# Designing a minibinder against a DUF4326 domain-containing protein

A surface made mostly of loops poses an awkward chemical problem. Nonpolar side chains, charges and exposed backbone lie close together, and a binder must compensate for the water it strips from any polar group it covers. The site considered here, on a DUF4326 domain-containing protein from Actinomycetes, is such a surface.

Target sequence: MGRRVKVSGDLFHGQVPAGAVYIGRPAPSLPGSPFANPYSVKTYGLENALARYRKHLAEHPELVERAIEEIGDRDVACWCKPDARCHGDILLAAMAARR

Starting minibinder, 94 residues: MSEEEKRTLKKFAGYVKMLAKKNGFSEEEAKAAVKVAIARFKALVRAGIEIASANEEALEVLNAVNPGKPVDPEMDMGEFMMNFDPDDDDVFDD

In silico complex, binder last:
């Protein structure tokens, strides 16, 4: 099972660690992922944004199936610090539960 | 500008706004910084010049708005990316 890893660099020059799959929103140097959280923390707050993402995955099992197929056991990359809560944790848990 | 360049501009303007707020700029100063950031970004795009560092460009903008005010250019990219709302039209001027 992959782990969550952090994208390095700044807004214009984000770099995904080798072997990882980017799961974040579009950035100038990184195409957006279908697995990004569509619910912003600005709009919903952190807890609600994560709760809505969890529900989104539950309502779209085909998205979780796609994640299992496309990501496999590779690490997932997002901008969050390793100790911060983020949608990547929820995605990994959903993939594990569905296997 | 292309639609991709417009989206990039919104992200940069939001980046400048968040950095201004974190460094104690007033609401009026933050609005001024956004306007300067938009103008600067458009000029760079027209000249075909790529931004090498978001921190350095944002610092230049904030120094222009309030010369001599100390600015910590560090940005928590996770916090920024989670807080960005692409529907925030107040940072995009024609």

Every effect described rests on how a structure prediction model rates the interface, so structures and outcomes alike are computed rather than measured. Each trial alters the current lead, which at first is the starting design.

## Helix 4 and the contacts around target Phe12

Trial 1 combines F80M, N83Q and D85S, in and just after binder helix 4. Phe80 grazes target Leu11, Asn83 rests against target Val41 and Lys42, and Asp85 hydrogen-bonds to target Thr43. Predicted affinity is lower. The variant cannot be placed reliably on the target, and no single substitution can be blamed.

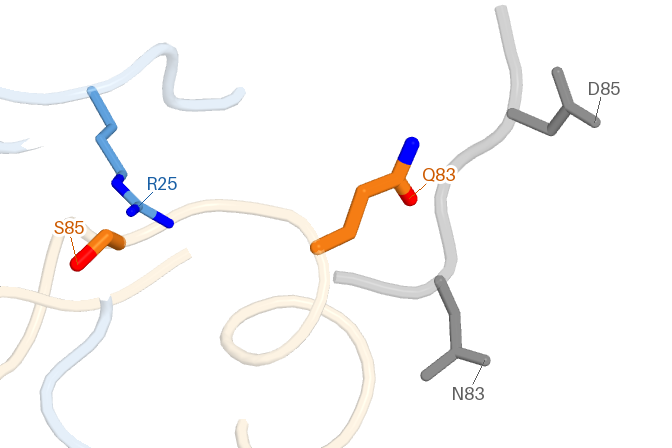
D85S and N83Q are shown near target Arg25 with the binders superimposed, old side chains in gray, new ones in orange and target residues in blue. In every panel, a dashed line is a polar contact in that particular model; the description keeps to bonds found in a majority of the models.

Trial 2, I51A, shortens a binder loop residue that lies against target Phe12. Predicted affinity is essentially unchanged. Alanine still touches the ring, and binder Ala54 gains contact with target Leu11, so the extra bulk seems dispensable. The current lead keeps Ile51.

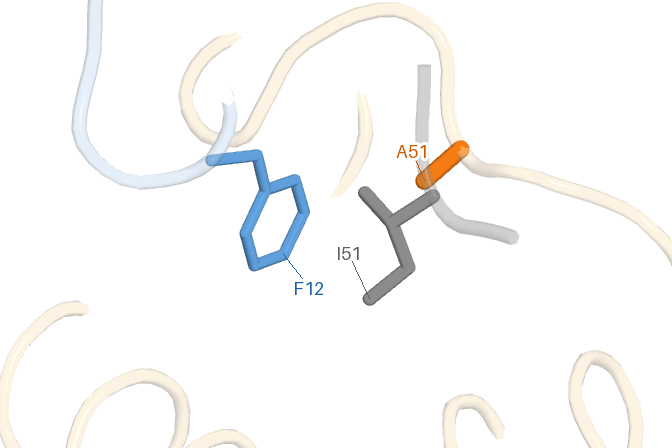
I51A is shown beside target Phe12.

Trial 3, F12K, replaces the binder's own Phe12, in helix 1, which meets target Phe12. The variant is predicted to bind more weakly. No dependable pose emerges, but a charged side chain is probably a poor replacement in this aromatic pairing.

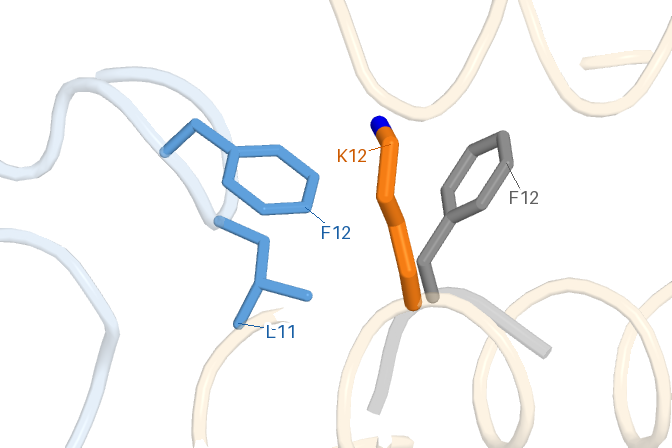
F12K is shown with target Leu11 and Phe12.

Trial 4 makes G78Y in helix 4, where glycine lightly brushes target Trp79 and Cys80. Predicted affinity falls. The binding geometry is uncertain, though the helix may pass too close to the target to accommodate a ring.

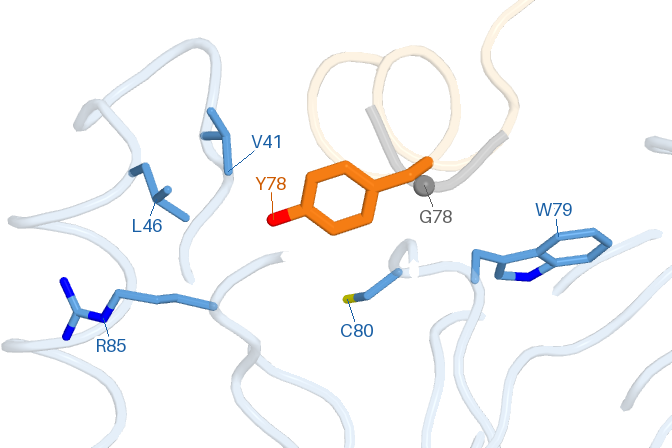
G78Y is shown among target Val41, Leu46, Trp79, Cys80 and Arg85.

## Helices 1 and 2 and the loop around target Pro28

Trial 5, T8D, alters a helix 1 threonine that contacts target Phe12 and Pro28. The variant is predicted to bind more tightly and becomes the current lead. Asp8 keeps only the proline contact, while binder Phe41 now reaches target Phe12. The ring may gain a better partner, and aspartate near the helix's amino terminus may also stabilize it.

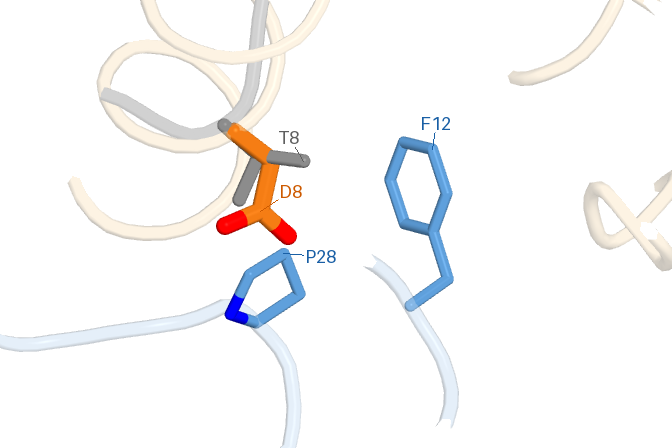
T8D is shown with target Phe12 and Pro28.

Trial 6, K42R, changes a helix 2 lysine that has no persistent contact with the target. Predicted affinity is lower. Arginine makes none either, so the contacts leave this loss unexplained.

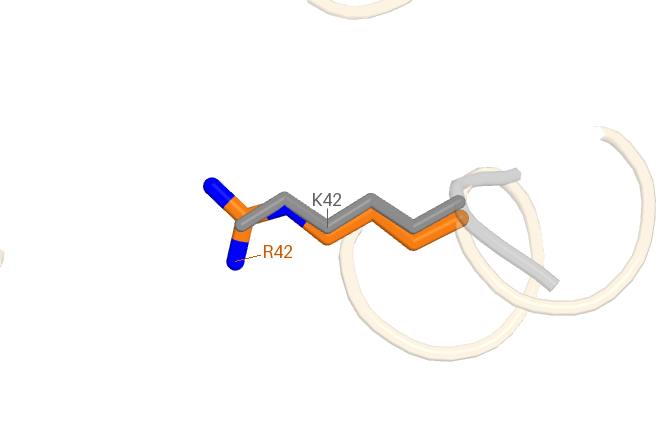
K42R is shown with no target residue near enough to draw.

Trial 7, E4K, reverses the charge of a helix 1 residue that only skims target Pro28. Predicted affinity is higher, and Lys4 joins the current lead. It hydrogen-bonds to the backbone of that proline. This is the likely benefit, since lysine can donate to a carbonyl oxygen and a carboxylate cannot.

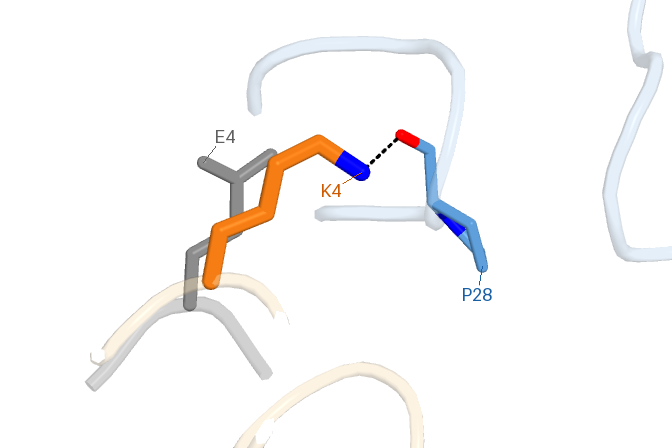
E4K is shown beside target Pro28.

Trial 8 combines K11M, Y15M and D72N. In helix 1, Lys11 and Tyr15 both touch target Leu11, and the lysine also hydrogen-bonds to the backbone of target Pro26; binder loop residue Asp72 has no regular target partner. The variant is predicted to bind much more tightly, and all three substitutions are carried forward. Met11 spans target Leu11, Ala27 and Pro28, Met15 keeps the leucine contact, and Asn72 stays unengaged, while binder Met81 stops packing against target Arg25. Flexible nonpolar chains plausibly suit this patch, although the trial isolates none of the substitutions.

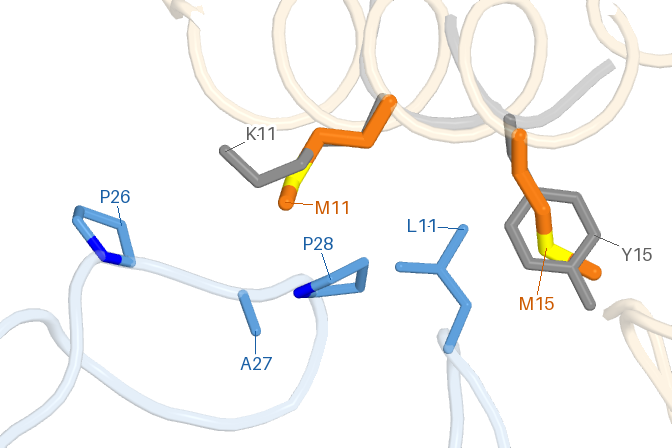
K11M and Y15M are shown with target Leu11, Pro26, Ala27 and Pro28.

## The target's Asp10 to His13 loop and the interface rim

Trial 9, A54L, enlarges a helix 3 residue that touches target Asp10 and Phe12 and hydrogen-bonds to that aspartate through its own backbone. Predicted affinity is about the same, so Ala54 stays. Leucine preserves these contacts and reaches target Leu11, which binder Met11 gives up as neighboring contacts rearrange. The gains and losses may cancel.

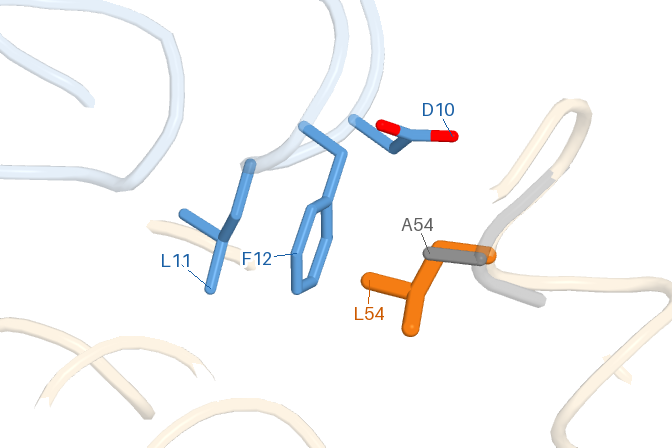
A54L is shown with target Asp10, Leu11 and Phe12.

Trial 10, K17L, removes a helix 1 charge that does not engage the target. Predicted affinity holds level, and the substitution is not kept. Leucine also finds no partner, suggesting that nonpolar surface adds little outside the interface.

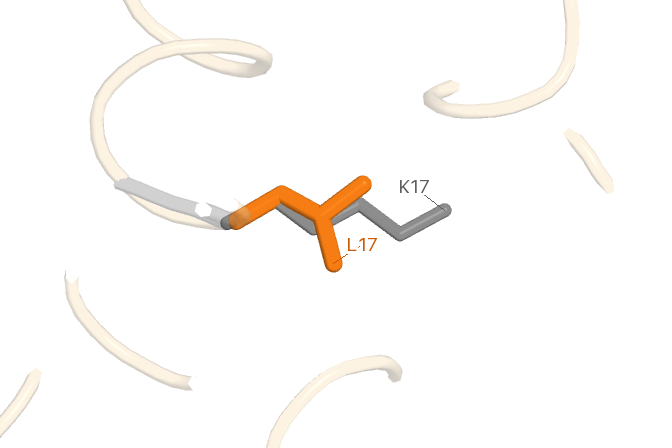
K17L is shown with no target residue in drawing range.

Trial 11, D8Q, replaces the binder aspartate beside target Pro28 with a longer, neutral amide. Predicted affinity is much lower. Gln8 touches both target Phe12 and Pro28, but binder Lys4 loses its hydrogen bond. Aspartate may help position that lysine, one helical turn away, although its earlier benefit arose without Lys4.

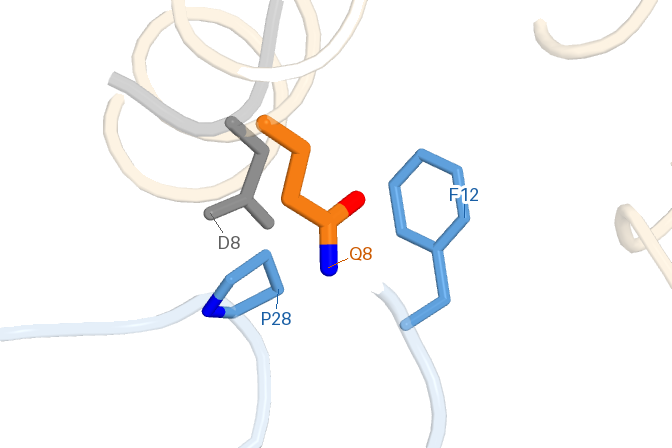
D8Q is shown with target Phe12 and Pro28.

Trial 12, D88N, neutralizes a residue in the binder's tail that forms a salt bridge with target Lys42. Predicted affinity scarcely moves, and Asp88 is retained. The bridge disappears, while binder Asp85 forms another with target Arg25, which may compensate.

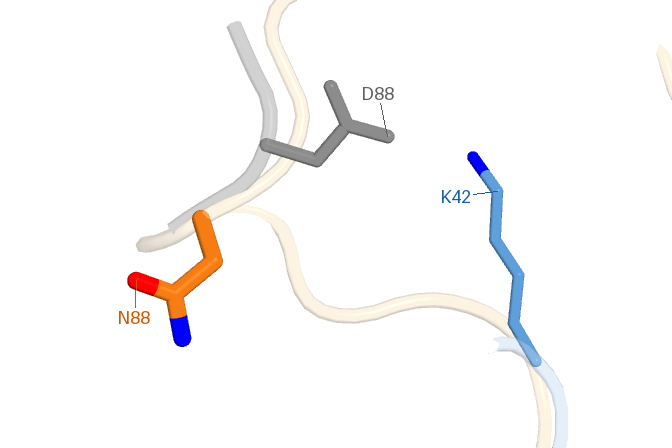
D88N is shown with target Lys42.

Trial 13 combines L44M in helix 2 with the loop substitutions A52S and D87K. Of the original residues, only Ala52 reaches the target, glancing off its Asp10 and His13. Predicted affinity is similar, and none is adopted. The contacts are also unchanged, as might be expected of peripheral positions.

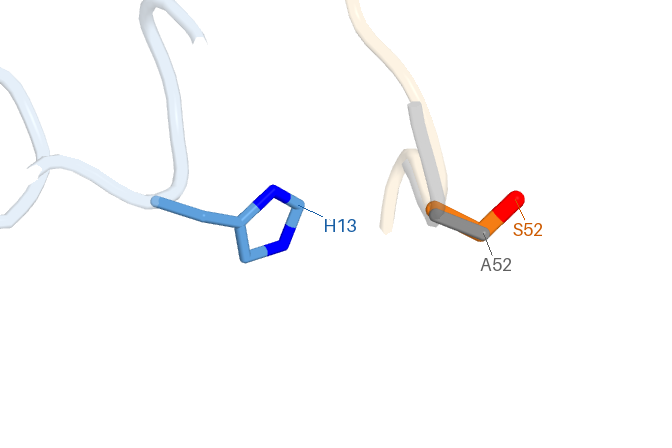
A52S is shown beside target His13.

## The surface around target Leu11 and Trp79

Trial 14, M11R, puts a charge where the binder's methionine covers target Leu11, Ala27 and Pro28. The variant is predicted to bind more weakly. Arginine keeps those contacts and, like the original lysine, hydrogen-bonds to the backbone of target Pro26; binder Asp88 loses its salt bridge. The added bond apparently fails to repay the cost of placing a charge against nonpolar surface.

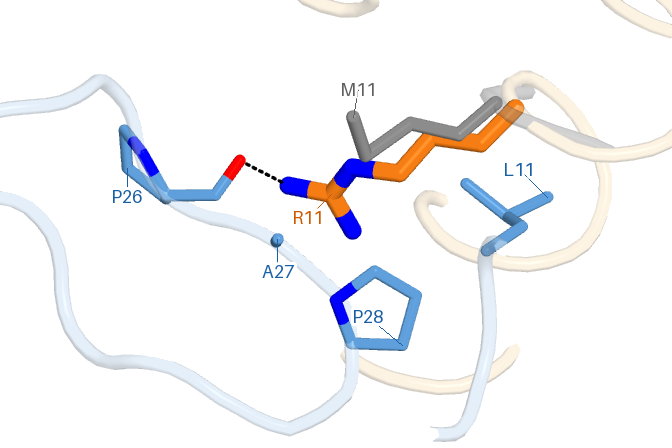
M11R is shown with target Leu11, Pro26, Ala27 and Pro28.

Trial 15, M77L, introduces a branched chain in helix 4, where methionine lies against target Leu11 and Trp79. Predicted affinity drops. Leucine touches both and adds target Asp10, but binder Met11 loses target Leu11 and binder Ala54 no longer packs against the aspartate. Branching may disturb the fit of these neighbors.

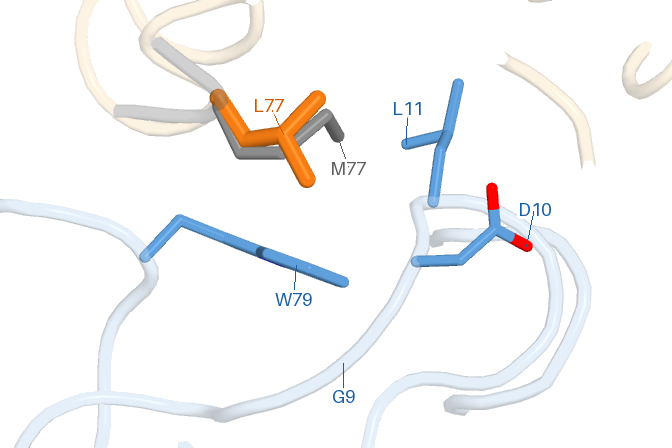
M77L is shown with target Gly9, Asp10, Leu11 and Trp79.

Trial 16 joins K35R, at a helix 2 position clear of the target, with A52S and A54L, whose alanines adjoin the target's Asp10 loop. Predicted affinity is little changed, and the current lead stands. Leu54 again takes up target Leu11 as binder Met11 releases it, suggesting the same even exchange as before.

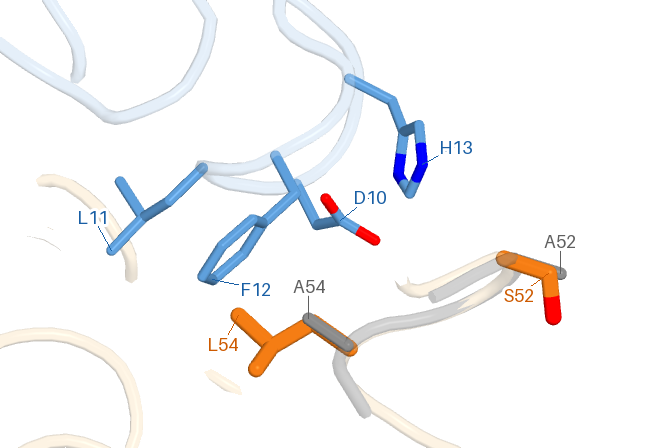
A54L and A52S are shown with target Asp10, Leu11, Phe12 and His13.

Trial 17 combines D8K, M81I and N83I. Asp8 touches target Pro28 and Asn83 target Val41, while Met81 contacts target Trp79 and makes a backbone hydrogen bond to target Arg25. The variant is predicted to bind far more weakly, with no trustworthy pose. Charge reversal beside binder Lys4 and β-branched residues in helix 4 are both possible causes.

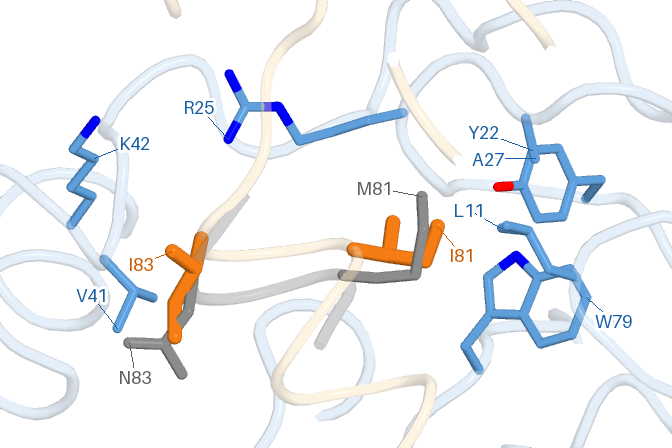
M81I and N83I are shown with target residues including Arg25, Val41, Lys42 and Trp79.

Trial 18, A54E, introduces a carboxylate where the binder's alanine meets target Asp10 and Phe12. Predicted affinity is far lower. The binder shifts, Glu54 holds no lasting contact, and binder Phe84 and Asp88 lose their links to target Arg25 and Lys42. Since leucine is tolerated here, repulsion from target Asp10 is a likelier cause than size.

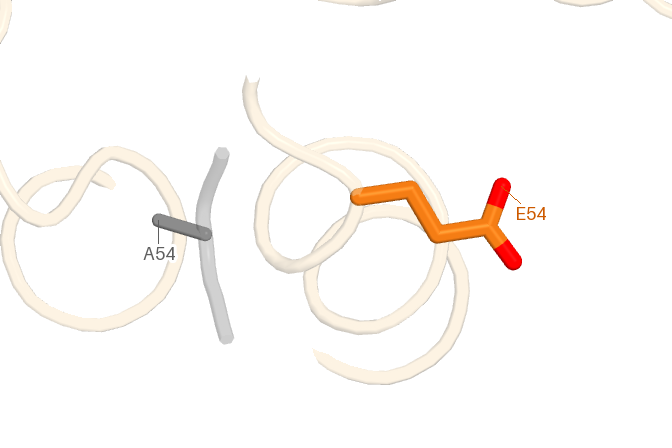
A54E is shown with the binders superimposed and no target residue drawn.

Trial 19 combines K4E, M11Q and G78A. Lys4 and Gly78 hydrogen-bond to the target backbone at Pro28 and Trp79, respectively, and Met11 covers target Leu11, Ala27 and Pro28. The variant is predicted to bind much more weakly. Both bonds vanish, Ala78 presses against target Cys80 and Lys81, and Gln11 trades target Ala27 and Pro28 for a bond to the Pro26 backbone. Any of these changes could contribute.

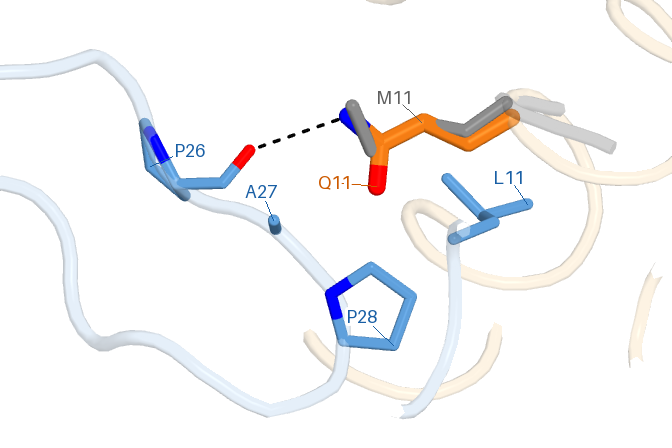
M11Q is shown with target Leu11, Pro26, Ala27 and Pro28.

## The whole interface

The best design comes from trial 8 and carries E4K, T8D, K11M, Y15M and D72N. Its interface is modelled with confidence, and its predicted affinity is far higher than that of the starting design.

Final sequence: MSEKEKRDLKMFAGMVKMLAKKNGFSEEEAKAAVKVAIARFKALVRAGIEIASANEEALEVLNAVNPGKPVNPEMDMGEFMMNFDPDDDDVFDD

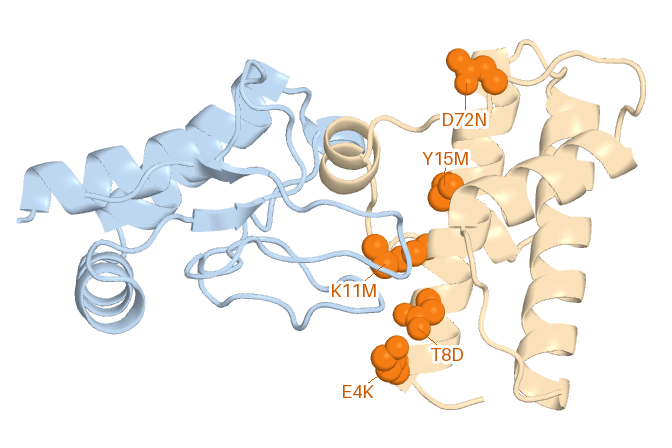
The final complex is shown with the target pale blue, the binder pale orange and the substituted side chains as orange spheres.

The predictions favor nonpolar cover for target Leu11, Phe12 and Trp79. Binder methionines 11, 15, 77 and 81 cover the leucine and tryptophan, while binder Phe12 and Phe41 meet the phenylalanine. Around this core, the predictions favor Lys4 as a donor to the target backbone, a short acidic residue at binder position 8, and glycine at 78. Binder Gly78 and Met82 make backbone-to-backbone hydrogen bonds with target Trp79 and Val41, respectively.

Binder position 54 accepts alanine or leucine, position 51 tolerates alanine, and the Asp88 salt bridge appears replaceable. The predictions argue against positive charge at binder positions 11 and 12, glutamine at 8, glutamate at 54, leucine at 77, bulk at 78 and, for no evident reason, arginine at 42.